# Minibinder variants against an actinomycete S1 peptidase

Target sequence: MRSASPFGTPGVQRTARPTVGAARVGAVFSDNGSGGHFCTASIVDSPGDSVILTAAHCVHGGKGGHESTDLMFVPGYRDGDAPYGEWPITHVVVDKRWVRHSDPNYDVAFADVATVHGRRVGDVFGGNKLGYDRGYRLRVQITGYPASTEQPITCGNDTTRFSAGQLRIECTGFPGGTSGSPWVTDLDRETHIGTVVGVIGGYQTGGATPDVSYSPYFGNGVLDLYRTAVRDEQH

Starting minibinder sequence: MKNYTKKELLKIFREVLSEKPKGIYQIFNSPYGKVEVEGSILKLYIKKEVLEENEHIQQAVKELKEILGDDNVEVIPLD

Structure prediction before any mutation:
């Protein structure tokens, strides 16, 4: 049976080029022996230049689970290389509804990363601006790291409403590891800076197949999480 | 038992898990499970309730054994 979008065309993933702008998206690693990257995160513009965005299930197990520890964000990861360094995740912000109930509408997390060699992650790469209450039908570009490969992929398509709390997109080739990939609208072609309006996450932990992905809708709840992460950036 | 490198084992592990719902891979980096390599053996530590109740994990284990060989995949239930 074909997709439920008979007049739409799925977006087709391609390898993302190794631009400075693409380095704002990174792979998430654990040093507890898992043997690879397992999620995607991205830099979000903030006053302290130290905030990243991912899916809550990348950093917290939800109901009955715990916050993950010893995580590294690796912007611009490619082919086993960390050309812009490894950035420890030091503080994670998730909603109580995720923690208590694994609520898919709150499968979104912000995090603060440490300074490395006297630099903040946003000082070098910049971040996408946080968007909220932008509606359900948006043209977005999604970039993320499949767990099975060592290079990022990217895809552009239009989103649709899945529910009041969830967006849906058809982009092929976004499997496990792409959880947390940012959904970016209004992307500047030169800088690759835009407005992030979603992450792969939420319904079915971001999607049951590689060719359909979901995001929590970014409303006031997500904005409140962002504000907490910004407040927590203070030294 | 076939001879595999750690890199080969983890590549196949990631490929199989990439076909499952996106959060299934995360189980192996959580309180519910982990993956390790010892020699040519892919060791899968999985909380007993997850192993017994999660059909996607069960299918992933089955597929890994089919690809790698039964002797090259060890499933270790956690209490």
């Amino acid at each position: 049976m074909r997709s439920a979008s008979p007049f739409g065309t799925p977006g087709v993933q391609r390898t993302a080029r190794p631009t400075v702008g693409a380095a704002r998206v990174g792979a998430v690693f654990s040093d507890n022996g898992s043997g690879g990257h397992f999620c995607t995160a991205s830099i979000v513009d903030s006053p302290g230049d130290s905030v990243i965005l991912t899916a809550a299930h990348c950093v917290h197990g939800g109901k009955g689970g715990h916050e993950s520890t010893d995580l590294m964000f690796v912007p611009g990861y490619r082919d086993g290389d960390a050309p812009y360094g490894e950035w420890p995740i030091t503080h994670v912000v998730v909603d109580k509804r995720w923690v208590r109930h694994s609520d898919p509408n709150y499968d979104v997390a912000f995090a603060d990363v440490a300074t490395v060699h006297g630099r903040r992650v946003g000082d070098v790469f910049g971040g996408n601006k946080l968007g909220y209450d932008r509606g359900y039908r948006l043209r977005v570009q999604i970039t993320g790291y499949p767990a099975s490969t060592e290079q990022p992929i990217t895809c552009g398509n239009d989103t649709t409403r899945f529910s009041a709390g969830q967006l849906r997109i058809e982009c092929t080739g976004f499997p496990g590891g792409t959880s947390g990939s940012p959904w970016v609208t209004d992307l500047d072609r030169e800088t690759h800076i835009g407005t992030v309006v979603g992450v792969i996450g939420g319904y079915q932990t971001g999607g049951a197949t590689p060719d359909v992905s979901y995001s929590p809708y970014f409303g006031n709840g997500v904005l409140d999480l962002y504000r907490t992460a910004v407040r927590d950036e203070q030294h | 038992m076939k001879n595999y490198t750690k890199k080969e084992l983890l590549k196949i592990f990631r490929e199989v898990l990439s076909e499952k719902p996106k959060g299934i891979y995360q189980i192996f980096n959580s309180p519910y499970g982990k993956v390790e390599v010892e020699g040519s053996i892919l060791k899968l530590y999985i909380k007993k309730e997850v192993l017994e109740e999660n059909e996607h994990i069960q299918q992933a284990v089955k597929e890994l054994k089919e690809i790698l060989g039964d002797d090259n995949v060890e499933v270790i239930p956690l209490d």

The target was a peptidase S1 domain-containing protein from Actinomycetes, possibly a single domain of it, and the binder was 79 residues long. The site consisted mostly of target loops, including the stretches Asn32 to His37, Gly64 to Ser68, Ala147 to Ser148, Phe174 to Ser179 and Thr205 to Pro210. Several of these were rich in glycine, which tends to leave backbone groups accessible. Target strands contributed Ser30, Phe38, Cys39, Ile200, Val212 and Ser213, and a helix contributed His57.

All structures and binding effects described here were computed from models of the complex, and none was measured. Each mutant was compared with the baseline, meaning the best design up to that point.

## S18F

The first mutant replaced Ser18, in helix 1 of the binder, with phenylalanine. The starting design could not be placed reliably on the target, so none of its residues had assignable contacts. The substitution was predicted to weaken binding and was dropped. The mutant lacked a dependable pose too, leaving no contacts to explain the cost of the aromatic ring.

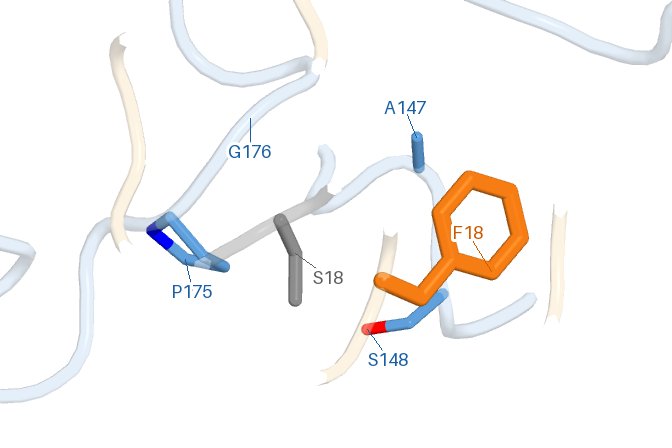
The S18F substitution, with the old side chain in gray, the new one in orange and target residues Ala147, Ser148, Pro175 and Gly176 in blue. Throughout, dashed lines are the polar contacts of just the one model drawn; only those that persist from model to model count as bonds in the text.

## E19F and G23S

Binder Glu19 in helix 1 became phenylalanine, and Gly23 in the following loop became serine. Neither original residue had known partners. Together the substitutions were expected to reduce affinity, and the baseline stayed as it was. The mutant's position on the target was uncertain, and the loss could not be assigned to either change.

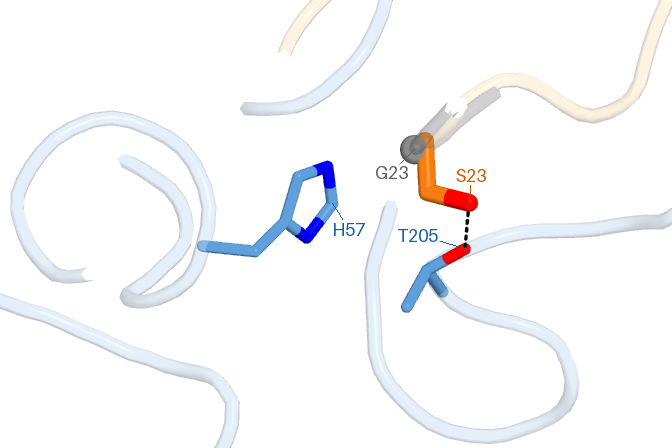
The G23S substitution, shown with target His57 and Thr205.

## N29H

In helix 2 of the binder, Asn29, whose contacts were also unknown, was exchanged for histidine. Predicted binding was essentially unchanged, and the mutant was set aside. His29 did rest against target Phe38 in the model, but that contact apparently added too little to improve this design.

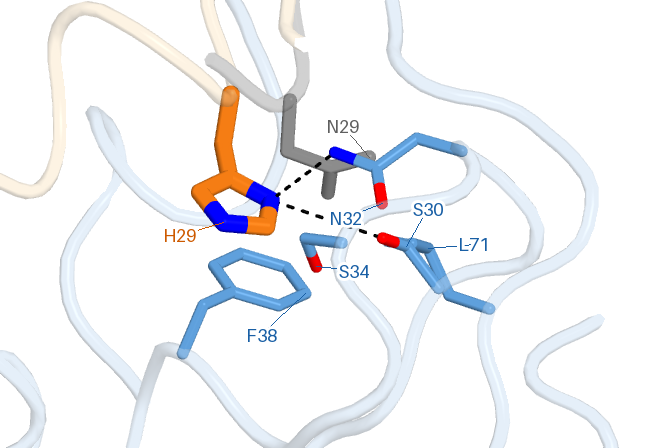
The N29H substitution among target Ser30, Asn32, Ser34, Phe38 and Leu71.

## Q26D

Binder Gln26, another helix 2 residue without assigned partners, was changed to the shorter, negatively charged aspartate. Affinity was expected to stay about the same, so glutamine remained. No reliable binding mode emerged, and the result said little about what the position preferred.

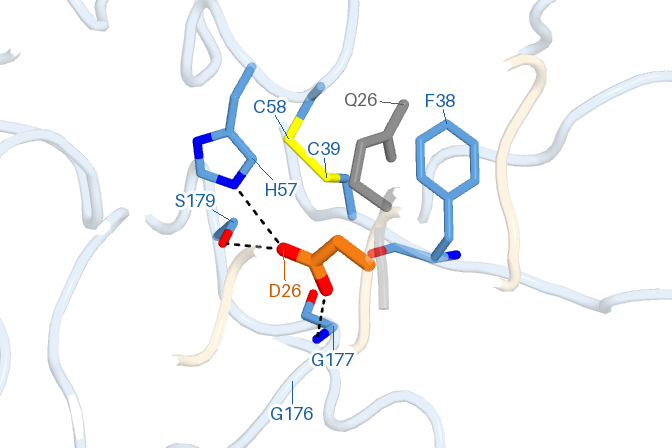
The Q26D substitution, with target residues including Phe38, Cys39, His57 and Ser179.

## K22R

This mutant put arginine in place of Lys22, in the loop between the binder's first two helices, keeping the positive charge on a broader end group. The lysine had no defined contacts in the starting design. The substitution made no appreciable difference to predicted binding and was not kept. With both complexes uncertain, the tie did not show that the two side chains were interchangeable at an interface.

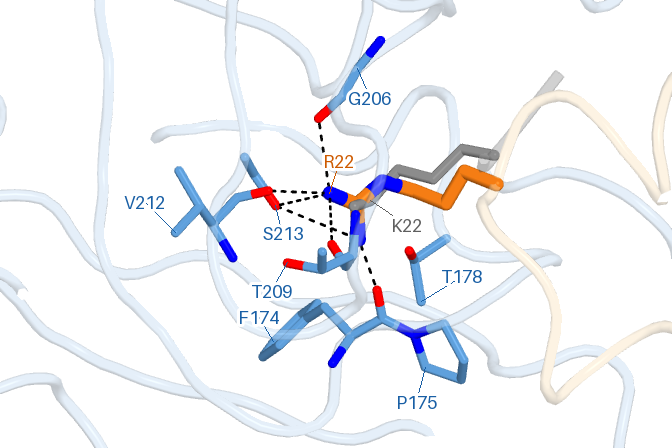
The K22R substitution, with target residues including Phe174, Thr209, Val212 and Ser213.

## G23Y

A bulky tyrosine replaced Gly23 in the same binder loop, again with no known contacts for the original residue. Modelled binding stayed level with the baseline, and glycine was retained. The mutant had no settled position on the target, so whether an interface could accommodate the ring remained open.

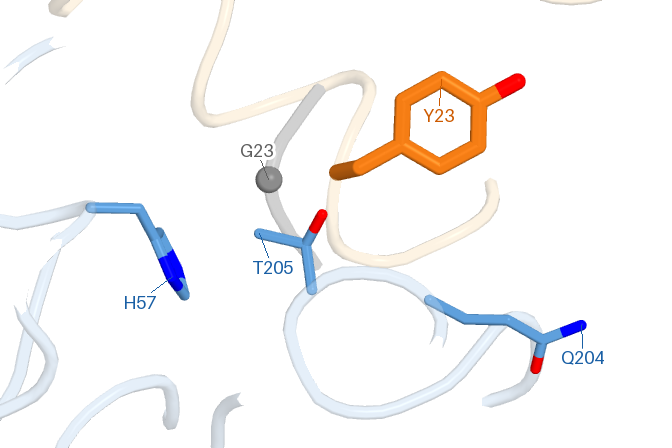
The G23Y substitution, shown with target His57, Gln204 and Thr205.

## Y25L

Tyr25 in binder helix 2, likewise without assigned partners, was replaced by the smaller, aliphatic leucine. This substitution was predicted to strengthen binding greatly, and the mutant became the baseline.

The binder now took up a defined pose, with its Leu25 lying against target Phe38. Leucine probably offered a hydrophobic surface of suitable size for that ring, whereas the longer, more rigid tyrosine may have kept helix 2 from seating. There was no reliable tyrosine complex against which to check this inference.

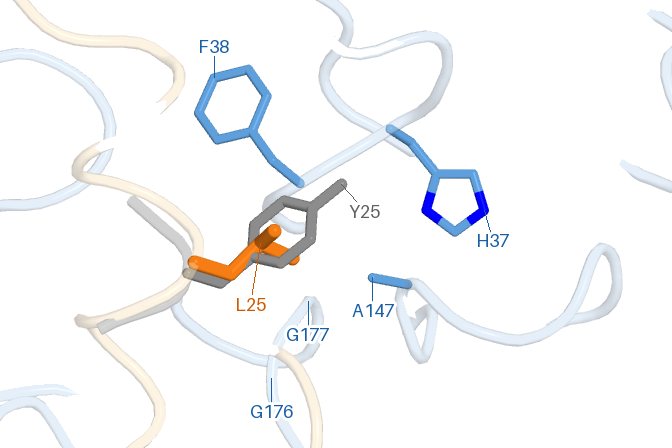
The Y25L substitution among target His37, Phe38, Ala147, Gly176 and Gly177.

## K22M

Binder Lys22 was changed to methionine. In the Leu25 baseline, the lysine side chain hydrogen-bonded to target Ser213 and to the backbone of target Phe174, Thr209 and Val212. The residue also packed against target Phe174, Ile200 and Gly206, and its backbone paired with that of target Gly207.

Methionine was expected to reduce affinity sharply and was rejected. The mutant could no longer be placed with confidence. Methionine resembles lysine's flexible hydrocarbon stem but lacks its ammonium group, which suggested that this pocket needed a charged hydrogen-bond donor for its backbone carbonyls.

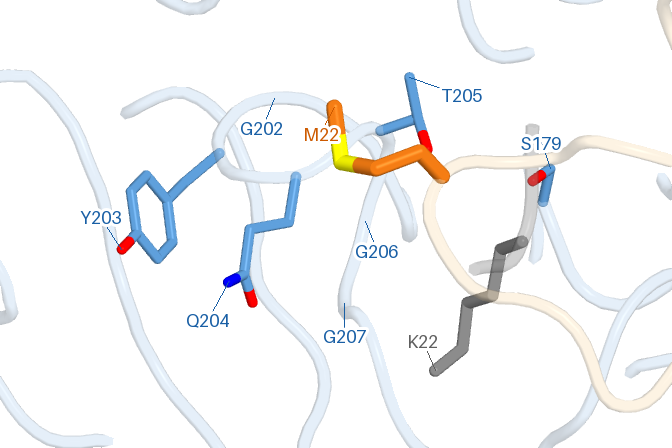
The K22M mutant laid onto the baseline's pose, with target Ser179 and Gly202 through Gly207.

## K22L

Leucine was next tried in place of binder Lys22, with its hydrogen bonds to target Phe174, Thr209, Val212 and Ser213. Predicted binding was far weaker, and lysine stayed. As with methionine, the defined pose was lost, so neither an unbranched nor a branched hydrophobic residue seemed able to replace the charged tip. The neutral K22R result did not conflict with this, since arginine kept the charge and was tested in a design with no defined pose to lose.

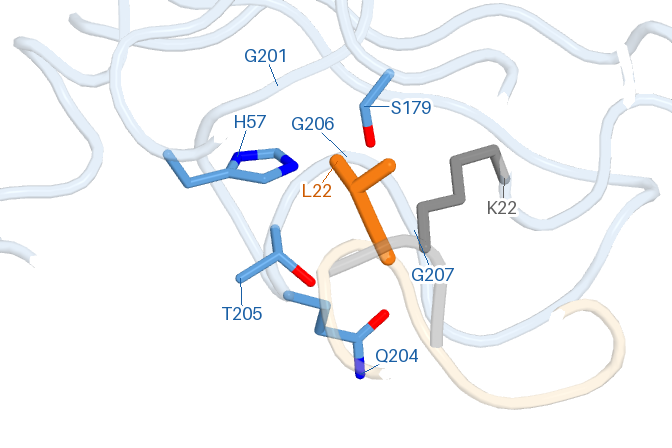
The K22L mutant superimposed on the baseline's pose, with target residues including His57, Ser179, Gly206 and Gly207.

## N29H and Y32E

This mutant combined histidine at binder position 29 with glutamate at position 32, in the loop after helix 2. Asn29 had lain against target Ser30 and Phe38. Tyr32 had touched target Gly65 and hydrogen-bonded to the backbone of target Lys63, Gly64 and Gly65. The pair was expected to enhance affinity by a wide margin, and both substitutions joined Leu25 in the baseline.

His29 kept the asparagine's packing and added a hydrogen bond to target Ser30, while Glu32 only grazed target Gly64 and Gly65. Elsewhere, binder Lys22 gained contact with target Pro175 and Gly207, and the backbone of binder Phe28 bonded to target Asn32. Histidine may have anchored the helix better, or removing the tyrosine may have let the binder settle. N29H had been tested alone only before Leu25 was present, so neither substitution could take the credit.

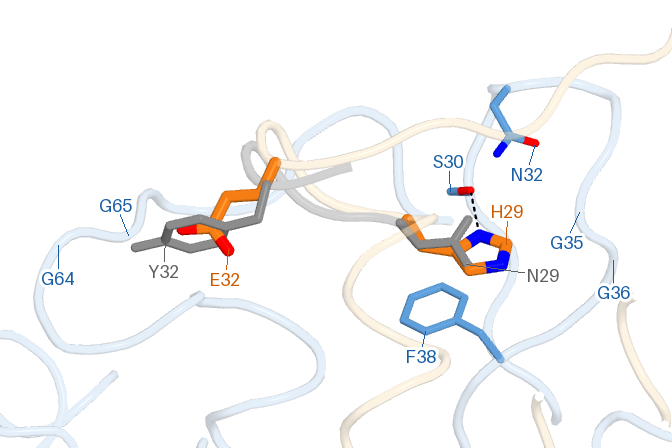
The N29H and Y32E substitutions, with target residues including Ser30, Asn32, Phe38, Gly64 and Gly65.

## G23E

Binder Gly23, whose backbone hydrogen-bonded to target Thr205, was replaced by glutamate. The substitution was predicted to weaken binding severely and was discarded.

Glu23 leaned on Thr205 without making that bond. Binder Leu25 gained contact with target Gly176, but binder Lys22 lost its packing against target Phe174 and Gly207 and its backbone pairing with Gly207. The added side chain probably displaced the loop and disturbed the neighboring lysine. Serine and tyrosine had brought no gain here either, although both were tried in poorly placed designs, and serine only alongside E19F.

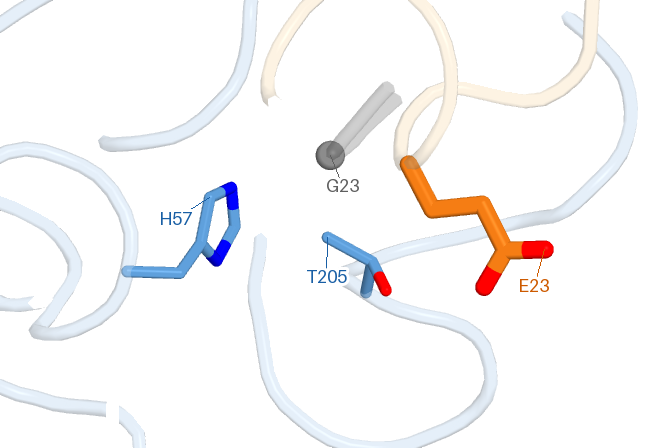
The G23E substitution, shown with target His57 and Thr205.

## L10N

Leu10 in binder helix 1, which touched target Ser34, became asparagine. Expected affinity hardly moved, and leucine was kept. Asn10 made the same contact, suggesting that this small, polar target residue accepted either a hydrophobic or a polar neighbor of similar size.

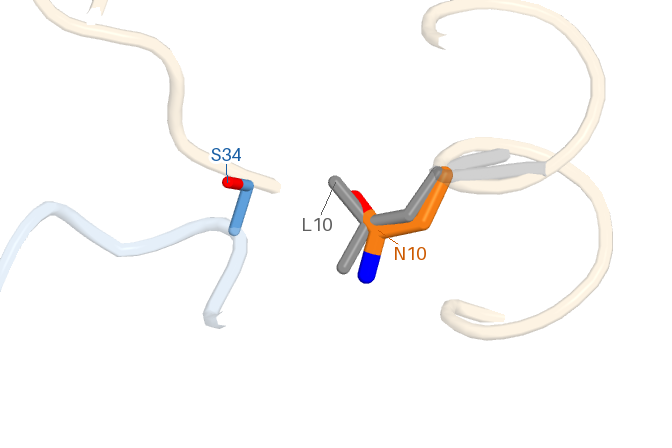
The L10N substitution beside target Ser34.

## Q26P

Proline replaced binder Gln26, which had packed against target Phe38, His57 and Cys58 and hydrogen-bonded to the His57 backbone. The mutant was predicted to bind more strongly, and Pro26 was carried forward.

The proline ring sat against target Phe38, Cys39 and His57, without the hydrogen bond. The backbone of binder Lys22 gained a bond to target Ser179, and binder Pro31 reached target Glu67 and Ser68. Proline is often well tolerated near the start of a helix, and here its compact, rigid ring may have steadied helix 2 and allowed a closer fit.

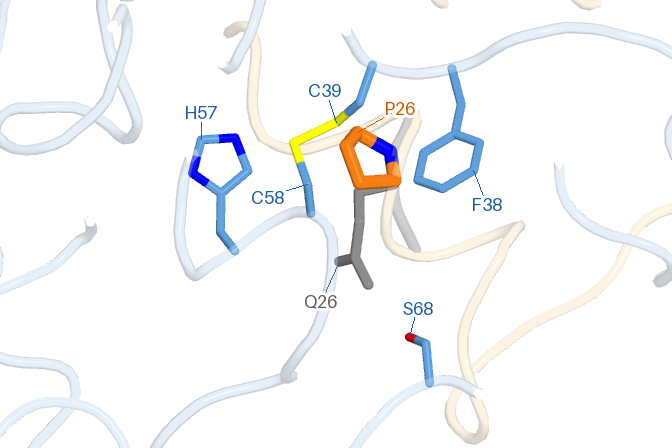
The Q26P substitution among target Phe38, Cys39, His57, Cys58 and Ser68.

## S18E

Binder Ser18 was changed to glutamate. The serine had rested on target Gly176, and their backbones shared a hydrogen bond. Binding was predicted to remain much the same, so the baseline kept serine.

Glu18 preserved those interactions, packed against target Ser148 and Pro175, and hydrogen-bonded to the Ser148 side chain and the backbone of target Ala147 and Ser148. However, binder Arg14 lost its contact with target Gly36 and its bond to the target His37 backbone, and binder Phe28 lost its bond to target Asn32. The local gains appeared to be offset by these losses.

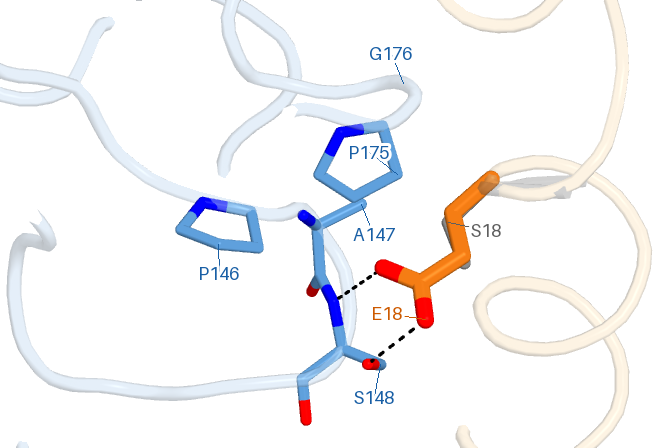
The S18E substitution, with target Pro146, Ala147, Ser148, Pro175 and Gly176.

## P26N and F28H

In binder helix 2, Pro26 became asparagine and Phe28 became histidine. The proline had contacted target Phe38, Cys39 and His57, while the phenylalanine bonded through its backbone to target Asn32. A large drop in affinity was predicted, and neither substitution was adopted.

His28 kept the backbone bond. Asn26 touched target Phe38 and His57 and bonded to the His57 backbone, much as glutamine had, but missed Cys39. Binder Lys22 lost its bond to target Ser179, binder Pro31 its contact with target Glu67, and binder Arg14 its packing against target Ala147. This partial reversal of the Q26P gains made the loss of proline a plausible cause, though His28 could also have contributed.

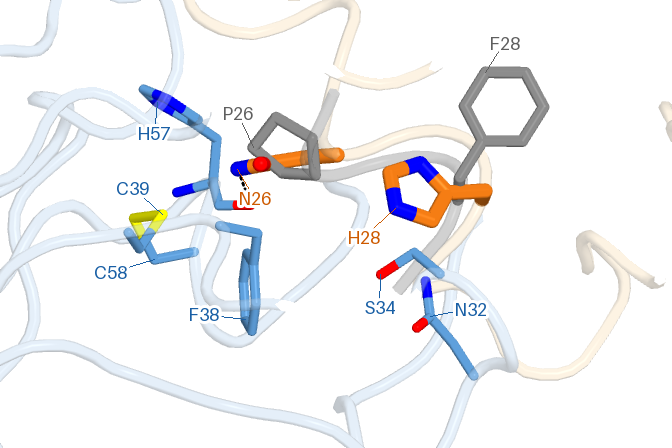
The P26N and F28H substitutions, with target residues including Asn32, Phe38, Cys39 and His57.

## K47L

Lys47 in binder strand 2, which hydrogen-bonded to the backbone of target Gly64, was replaced by leucine. The change was predicted to be roughly neutral for binding and was not retained. Leu47 made no consistent contact with the target, so the lysine's bond, perhaps exposed to competing water, had probably contributed little.

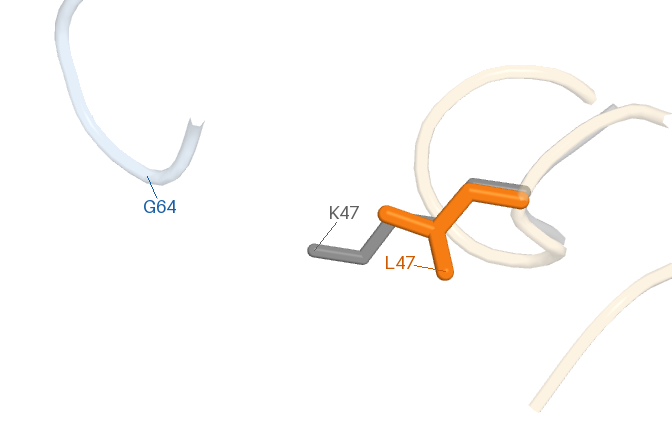
The K47L substitution, shown with target Gly64.

## The best design

Sequence of the highest-ranked design: MKNYTKKELLKIFREVLSEKPKGILPIFHSPEGKVEVEGSILKLYIKKEVLEENEHIQQAVKELKEILGDDNVEVIPLD

This design carried Y25L, Q26P, N29H and Y32E. It was predicted to bind far more strongly than the start, through a confidently modelled interface. In this complex, binder Glu32 lay against target Gly65 and hydrogen-bonded to both the backbone and the side chain of target His66.

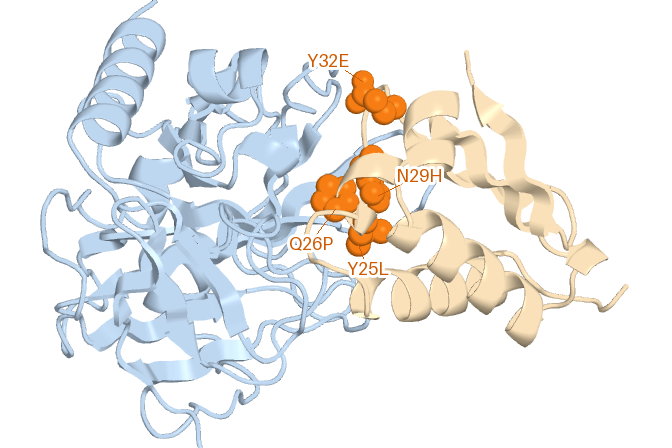
The whole final complex, with the target in pale blue, the binder in pale orange and the side chains that differ from the start as orange spheres.

## What the predictions favored

The predictions favored lysine at binder position 22, with its stem against target Phe174 and Ile200 and its charged tip bonded to target Ser213 and nearby backbone carbonyls. Glycine at position 23 appeared to keep that loop in place. Around target Phe38, the preferred binder residues were an aliphatic leucine at 25 and a compact proline at 26. Histidine at 29 and glutamate at 32 were favored as a pair, reaching target Ser30 and His66 respectively.

Binder Arg14 and the backbone of Ser18 added hydrogen bonds from helix 1, although Arg14 was never varied. Binder positions 10, 18 and 47 tolerated asparagine, glutamate and leucine respectively, without predicted benefit. The models argued against hydrophobic replacements for Lys22, glutamate at 23, tyrosine at 25 and the combination of Asn26 with His28. With less structural support, they also disfavored phenylalanine at 18 and the pairing of Phe19 with Ser23.